The target is an archaeal protein containing an Nmd3 N-terminal domain. Its binding site combines one face of a helix with neighbouring loops and strands, and contains several isoleucines alongside charged residues.

Target sequence: MKVKNSNKHPEYFEAILQLRPASPKLIDFIASEIERRPDVKISKIVDFKTGIDIYLTNQRFARSTLAPMIKRKFDGKLTITKALYGRHRQTNKLIYRATILFRLDEESADEDGDNEKQDE

The starting design is a 71-residue minibinder with three helices: SAEEREARIIARVFRQAQRLLRRGVSPARARAFLRRELNRRGPRENAIPIAVLLFAMFIRHFLAEEARRRQ

This is the structural model for those sequences.
């Protein structure tokens, strides 16, 4: 079930999508969008008491497509930052990573979560 | 350990959802089964969202393989 052997996955990533909290409805939406995109991969997922971090291989998708869709469909605050992560040893190019934080509004987070029913 | 037991439960339910998908159950229904069963069995609070996201990756792979097999 785990995607990785350790906390560090050998696979490349370009963006971190941080969800606070990891609302079931938000997760279902993200899951359905990933199902439709053959060019997007999750390299790892890290859980916290306050939510989850999803490591994505495609920054353009995360920042330009997924994040705006989340903002449009869910009530919350979206924050995007870009930071120097390091230098790629093989190409000697500077590596930038995008961090996309979505803080769901408390009204949307008031759901029980665990007893959610999926109706036809 | 408790963590190992939880991982085995998640893996079992995940395989059950995969079997539903192979039998022609729609992706939405297979995902709903996964969520419902894990919620009932009580894994850690974030384990269910993680399993759902991982199952989405499997669904994508499965549908691509099904399309290729029809060649």
């Amino acid at each position: 079930m785990k995607v990785k052997n350790s906390n560090k996955h050998p696979e490349y990533f370009e963006a971190i999508l941080q969800l606070r909290p990891a609302s079931p409805k938000l997760i279902d939406f993200i899951a359905s969008e990933i199902e439709r995109r053959p060019d997007v991969k999750i390299s790892k997922i890290v859980d916290f008491k306050t939510g989850i971090d999803i490591y994505l291989t495609n920054q353009r998708f995360a920042r330009s497509t997924l994040a705006p869709m989340i903002k449009r469909k869910f009530d919350g605050k979206l924050t995007i930052t870009k930071a120097l992560y390091g230098r790629h040893r093989q190409t000697n190019k500077l590596i930038y990573r995008a961090t996309i934080l979505f803080r769901l509004d408390e009204e949307s987070a008031d759901e029980d979560g665990d007893n959610e029913k999926q109706d036809e | 350990s408790a963590e190992e037991r939880e991982a085995r439960i998640i893996a079992r339910v995940f395989r059950q959802a995969q079997r539903l998908l192979r039998r022609g159950v729609s992706p939405a229904r297979a995902r709903a089964f996964l969520r419902r069963e894990l919620n009932r069995r009580g894994p850690r609070e974030n384990a269910i969202p993680i399993a759902v996201l991982l199952f989405a990756m499997f669904i994508r792979h499965f549908l691509a393989e099904e399309a290729r097999r029809r060649q």

All structures and binding effects described here come from computation, and none is an experimental measurement. The starting design cannot be placed on the target with confidence, and it serves as the first running best.

The first mutant carries A to L at position 11, in binder helix 1, and ranks about level with the start. Neither version has a reliable pose, so no contact can be assigned to the larger side chain. The replacement is not kept.

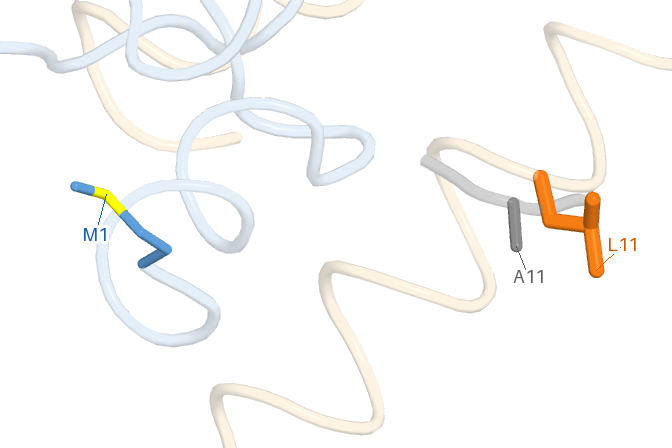
A to L at position 11, with the old side chain in gray, the new one in orange and target M1 in blue. Throughout, dashed lines are the polar contacts of just the one model drawn; the description keeps to bonds found in a majority of the models.

Combining N to K at position 39, in helix 2, with A to R at position 64, in helix 3, leaves the prediction essentially unchanged. Both add positive charge, but the binder's placement stays uncertain and neither is carried forward.

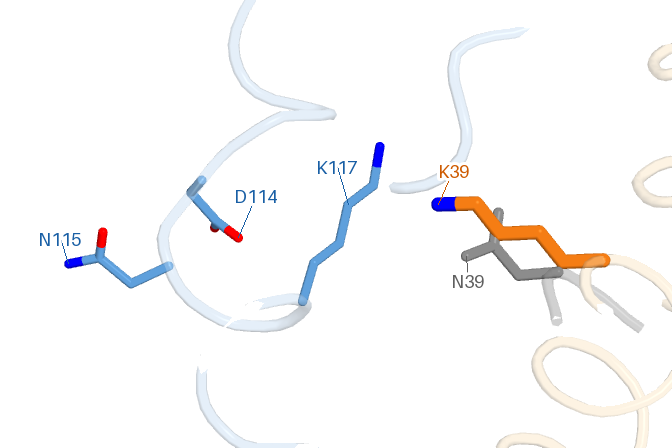
N to K at position 39, with target D114, N115 and K117.

The mutant with N to D at position 39 and R to Y at position 60, in helix 3, underperforms in silico. The pair lowers the binder's net positive charge, but without a dependable pose the loss cannot be traced to a contact or to either replacement.

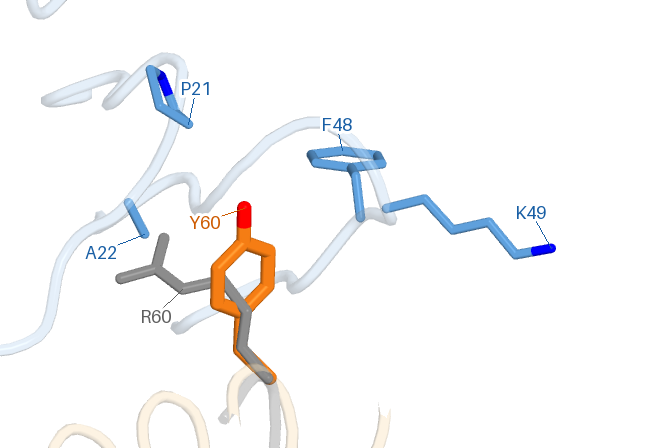
R to Y at position 60, with the old binder overlaid on the new pose and target P21, A22, F48 and K49 drawn.

For A to I at position 56, in helix 3, the predicted effect is neutral. The added hydrophobic bulk does not settle the binder on the target, and alanine stays.

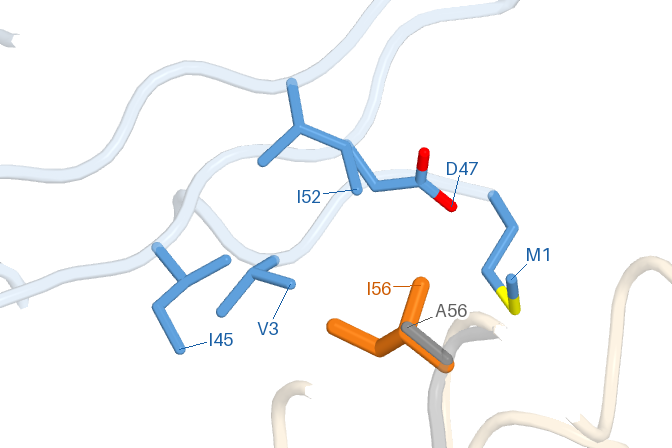
A to I at position 56, with the old binder overlaid on the new pose and target M1, V3, I45, D47 and I52 drawn.

Together, F to Y at position 14, in helix 1, and R to P at position 31, in helix 2, rank lower than the start. Proline lacks the backbone NH that hydrogen bonds within a helix and may disturb helix 2, although the pose is unresolved and the replacements are not tested separately.

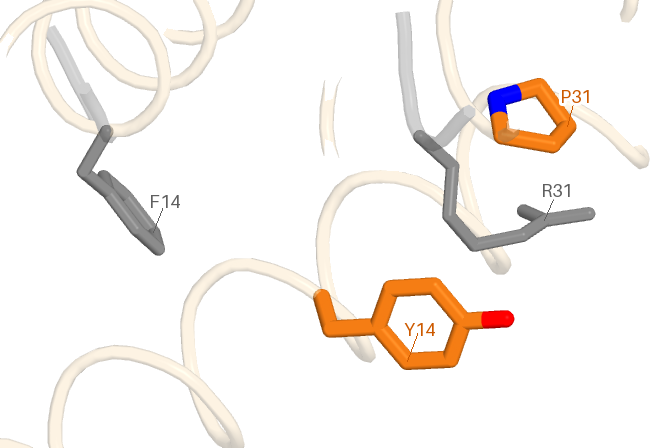
F to Y at position 14 and R to P at position 31, with the old binder overlaid on the new pose and no target residue near enough to draw.

Pairing R to F at position 29, in helix 2, with I to L at position 50, in helix 3, is predicted to weaken binding. One trades a charge for an aromatic ring and the other moves a side-chain branch. There are no trustworthy contacts to explain the result.

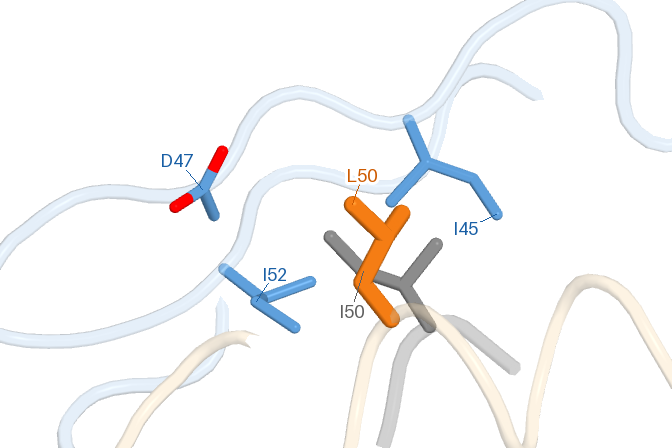
I to L at position 50, with target I45, D47 and I52.

On its own, R to V at position 60 comes out behind in the prediction. Valine removes a charge and suits a helix less well than arginine, and either could matter, but the binding mode is still undefined. The start remains the running best.

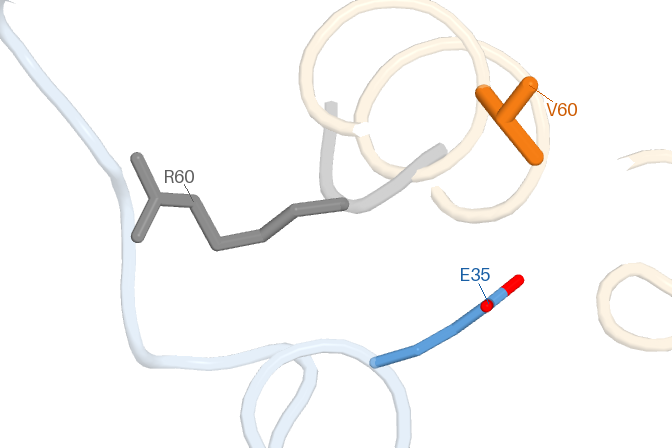
R to V at position 60, with the old binder overlaid on the new pose and target E35 drawn.

The mutant with L to F at position 54 and M to E at position 57, both in helix 3, outperforms the start in silico by a wide margin. The binder now adopts a confident pose. Its F54 rests against target I42 and I45, while its E57 packs against target I42 and hydrogen bonds to that residue's backbone. The ring plausibly covers the isoleucines more fully than leucine does, and glutamate can accept a backbone hydrogen bond far more readily than methionine. This comparison does not separate their contributions, and both enter the running best.

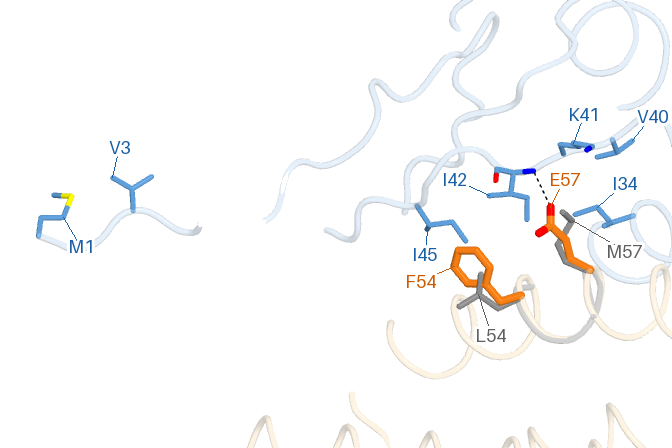
L to F at position 54 and M to E at position 57, with target M1, V3, I34, V40, K41, I42 and I45.

For R to D at position 35, in helix 2, the predicted effect is strongly negative. Binder R35 forms a salt bridge with target D28, and both touches target P24 and hydrogen bonds to its backbone. With aspartate the pose becomes unreliable, probably because a short acidic side chain cannot make these interactions and would repel D28.

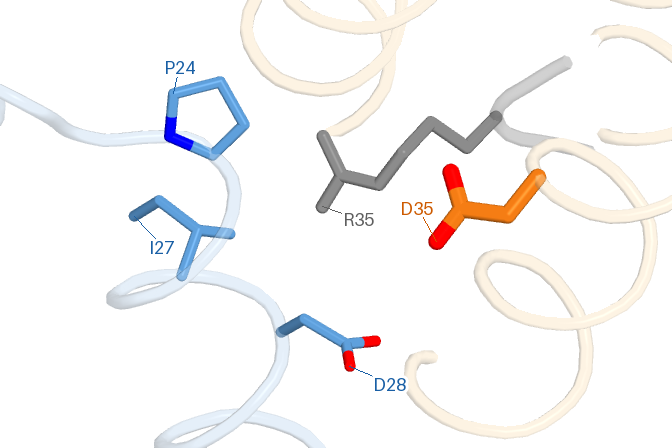
R to D at position 35, with target P24, I27 and D28.

The replacement I to F at position 59, in helix 3, ranks far lower than the running best. Both side chains lie against target E35, and binder A56 gains a contact with that residue. The ring may be too bulky here, but the contacts alone do not explain the drop.

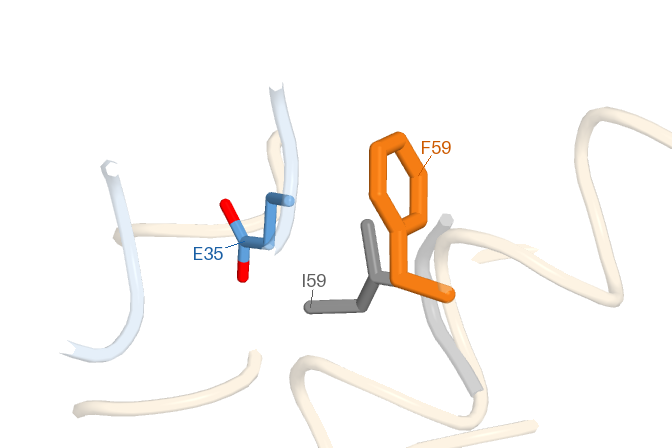
I to F at position 59, with target E35.

At the same site, I to Q at position 59 is predicted to weaken binding substantially. Glutamine only grazes target E35, where isoleucine packs against it. Elsewhere, binder P27 meets target E35, binder R31 meets target S32, and binder R60 hydrogen bonds to the backbone of target P38. These gains apparently do not offset the poorer fit of a longer, flexible side chain.

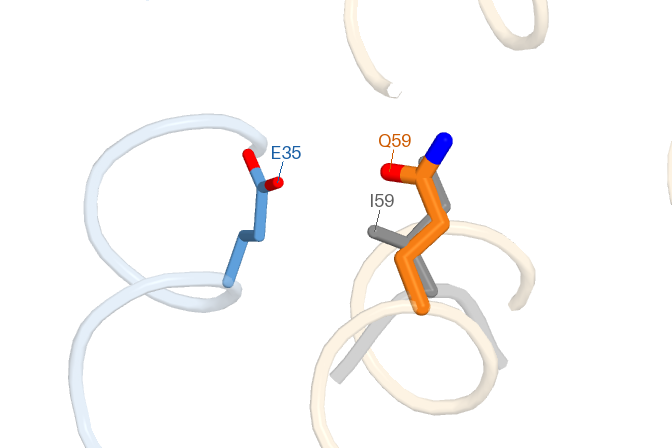
I to Q at position 59, with target E35.

The mutant carrying V to Y at position 52, in helix 3, comes out far behind in the prediction. Valine makes a compact hydrophobic contact with target I27, whereas the tyrosine version cannot be placed reliably. A large ring probably lacks room against the target helix.

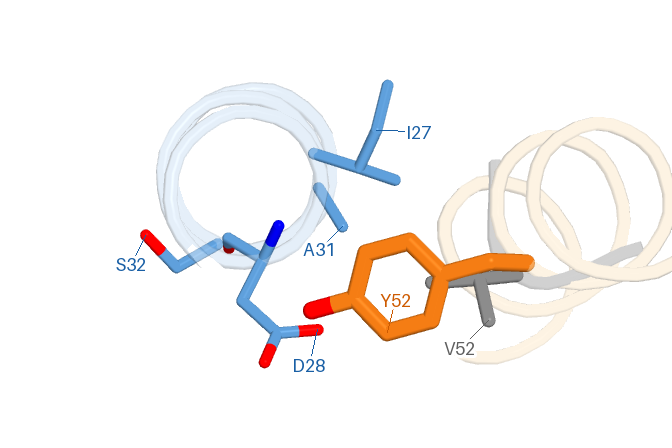
V to Y at position 52, with the mutant overlaid on the earlier pose and target I27, D28, A31 and S32 drawn.

Combining I to L at position 50 with A to I at position 56 has a large negative predicted effect. In the running best, binder I50 contacts target I45 and D47, and binder A56 sits against target A31 and I34. The mutant loses its well-defined pose. Crowding at position 56 or altered packing at position 50 could be responsible. The earlier neutral result at position 56 does not decide the matter, since that design had no settled interface to disrupt.

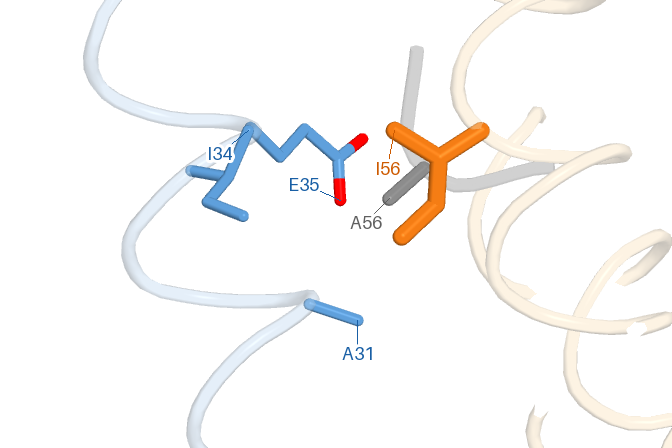
A to I at position 56, with target A31, I34 and E35.

With I to W at position 59, the binder underperforms markedly in silico. Tryptophan keeps no consistent contact with the target, giving up the packing on target E35. Binder A56 exchanges its contact with target I34 for one with E35, and binder R60 loses its hydrogen bond to the backbone of target R37. The bulky indole appears to disturb the seating of its neighbours.

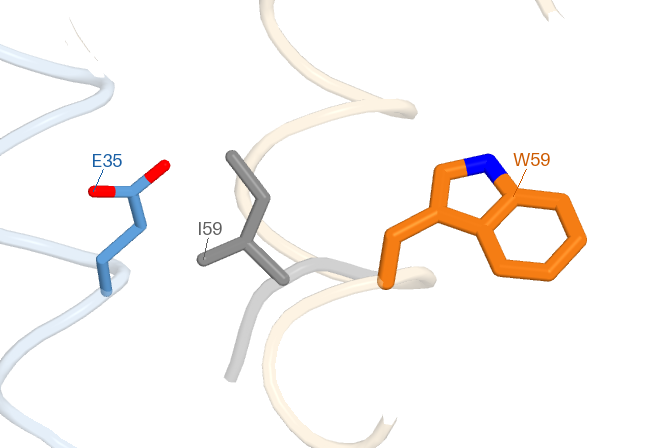
I to W at position 59, with target E35.

The replacement F to I at position 54 ranks far lower. The new side chain touches target V3 in place of target I42 and I45. Binder N46 loses its hydrogen bond to the backbone of target G51 and its packing against target I52, and binder A56 parts from target I34, although binder R31 gains a contact with target S32. Because binder E57 is retained, this mutant shows that the phenylalanine matters in its own right, probably through the reach and breadth of its ring.

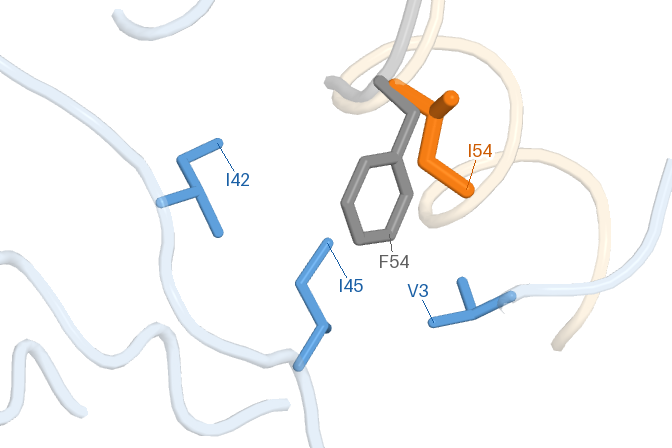
F to I at position 54, with target V3, I42 and I45.

The replacement I to T at position 59 is predicted to strengthen binding greatly and joins the running best. Threonine preserves the packing against target E35, and binder R31 gains contacts with target A31 and S32. Like isoleucine, threonine branches at its beta carbon, but it is smaller and more polar, which may suit an acidic neighbour and let helix 2 approach the target. Given the results for glutamine, phenylalanine and tryptophan, compact shape seems more important than polarity alone.

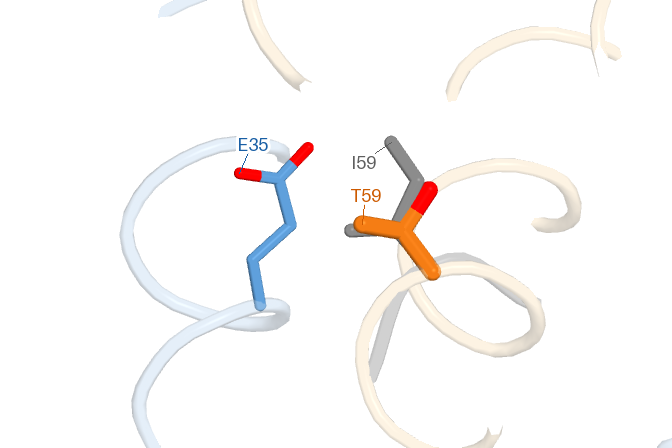
I to T at position 59, with target E35.

The mutant with P to A at position 49, early in helix 3, comes out ahead in the prediction and becomes the running best. Proline touches target A22 and I27, while alanine keeps only I27. Nearby, binder E45 now packs against target P24 and binder N46 hydrogen bonds to target D47, though binder R31 loses its contact with target A31. Removing the constraint of the proline ring may let the start of the helix sit more favourably.

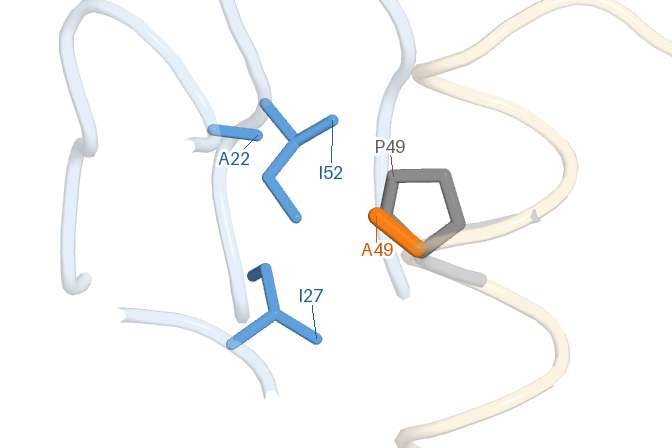
P to A at position 49, with target A22, I27 and I52.

On this background, R to Y at position 60 underperforms heavily in silico. Arginine lies along target E35 and hydrogen bonds to the backbone of target R37 and V40, in the loop after the target helix. Tyrosine holds no stable contact, the pose shifts, and the contacts of binder E45 with target P24 and binder I50 with target D47 disappear. A rigid ring seems poorly matched to this loop.

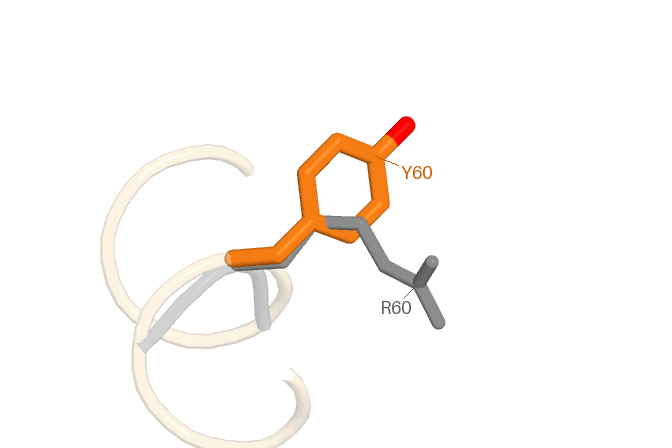
R to Y at position 60, with the old binder overlaid on the new pose and no target residue near enough to draw.

For R to D at position 60, the prediction shows little change. Aspartate packs against target E35 and P38 without the backbone hydrogen bonds of arginine, so neither those bonds nor the positive charge appear essential. Read alongside valine and tyrosine, this suggests a preference for a strongly hydrophilic side chain of either charge. Arginine is retained.

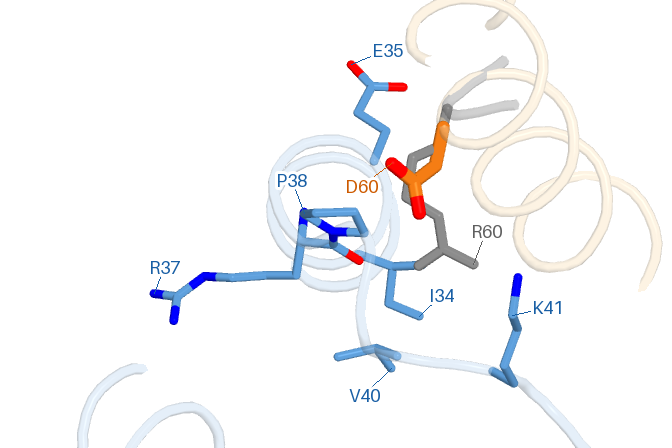
R to D at position 60, with target I34, E35, R37, P38, V40 and K41.

The best design overall carries P to A at position 49, L to F at position 54, M to E at position 57 and I to T at position 59. It ranks far higher than the start, and its interface is predicted with confidence.

Final sequence: SAEEREARIIARVFRQAQRLLRRGVSPARARAFLRRELNRRGPRENAIAIAVLFFAEFTRHFLAEEARRRQ

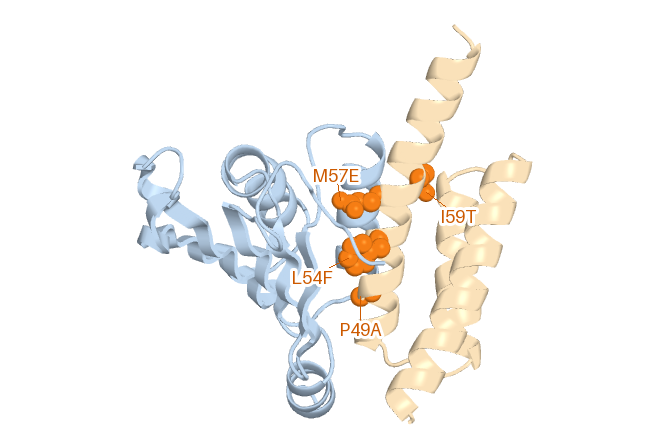
The final complex, with the target in pale blue, the binder in pale orange and the side chains that differ from the start as orange spheres.

The predictions favour a binder that lays the hydrophobic face of helix 3 across the target's isoleucines. Binder L53 sits at the centre, against target I27, I30, A31, I45 and I54. Toward the target helix, small side chains appear to fit, with binder A49 and V52 on target I27 and binder A56 on target A31 and I34. Toward the strands, binder I50 meets target I45, D47 and I52, and the aromatic binder F54 covers target I42 and I45.

Polar residues border this core in the model. Binder N46 hydrogen bonds to target D47 and the backbone of target F48 and G51, and binder E57 to the backbone of target I42. Binder arginines pair with the target's acids, R31 with D28 and E35, R35 with D28, and R44 with D47. Beside target E35, the predictions favour a compact threonine at binder position 59 and accept arginine or aspartate at position 60. They disfavour an acid at binder position 35, tyrosine at 52 or 60, isoleucine at 54, long or aromatic side chains at 59, and leucine at 50 combined with isoleucine at 56.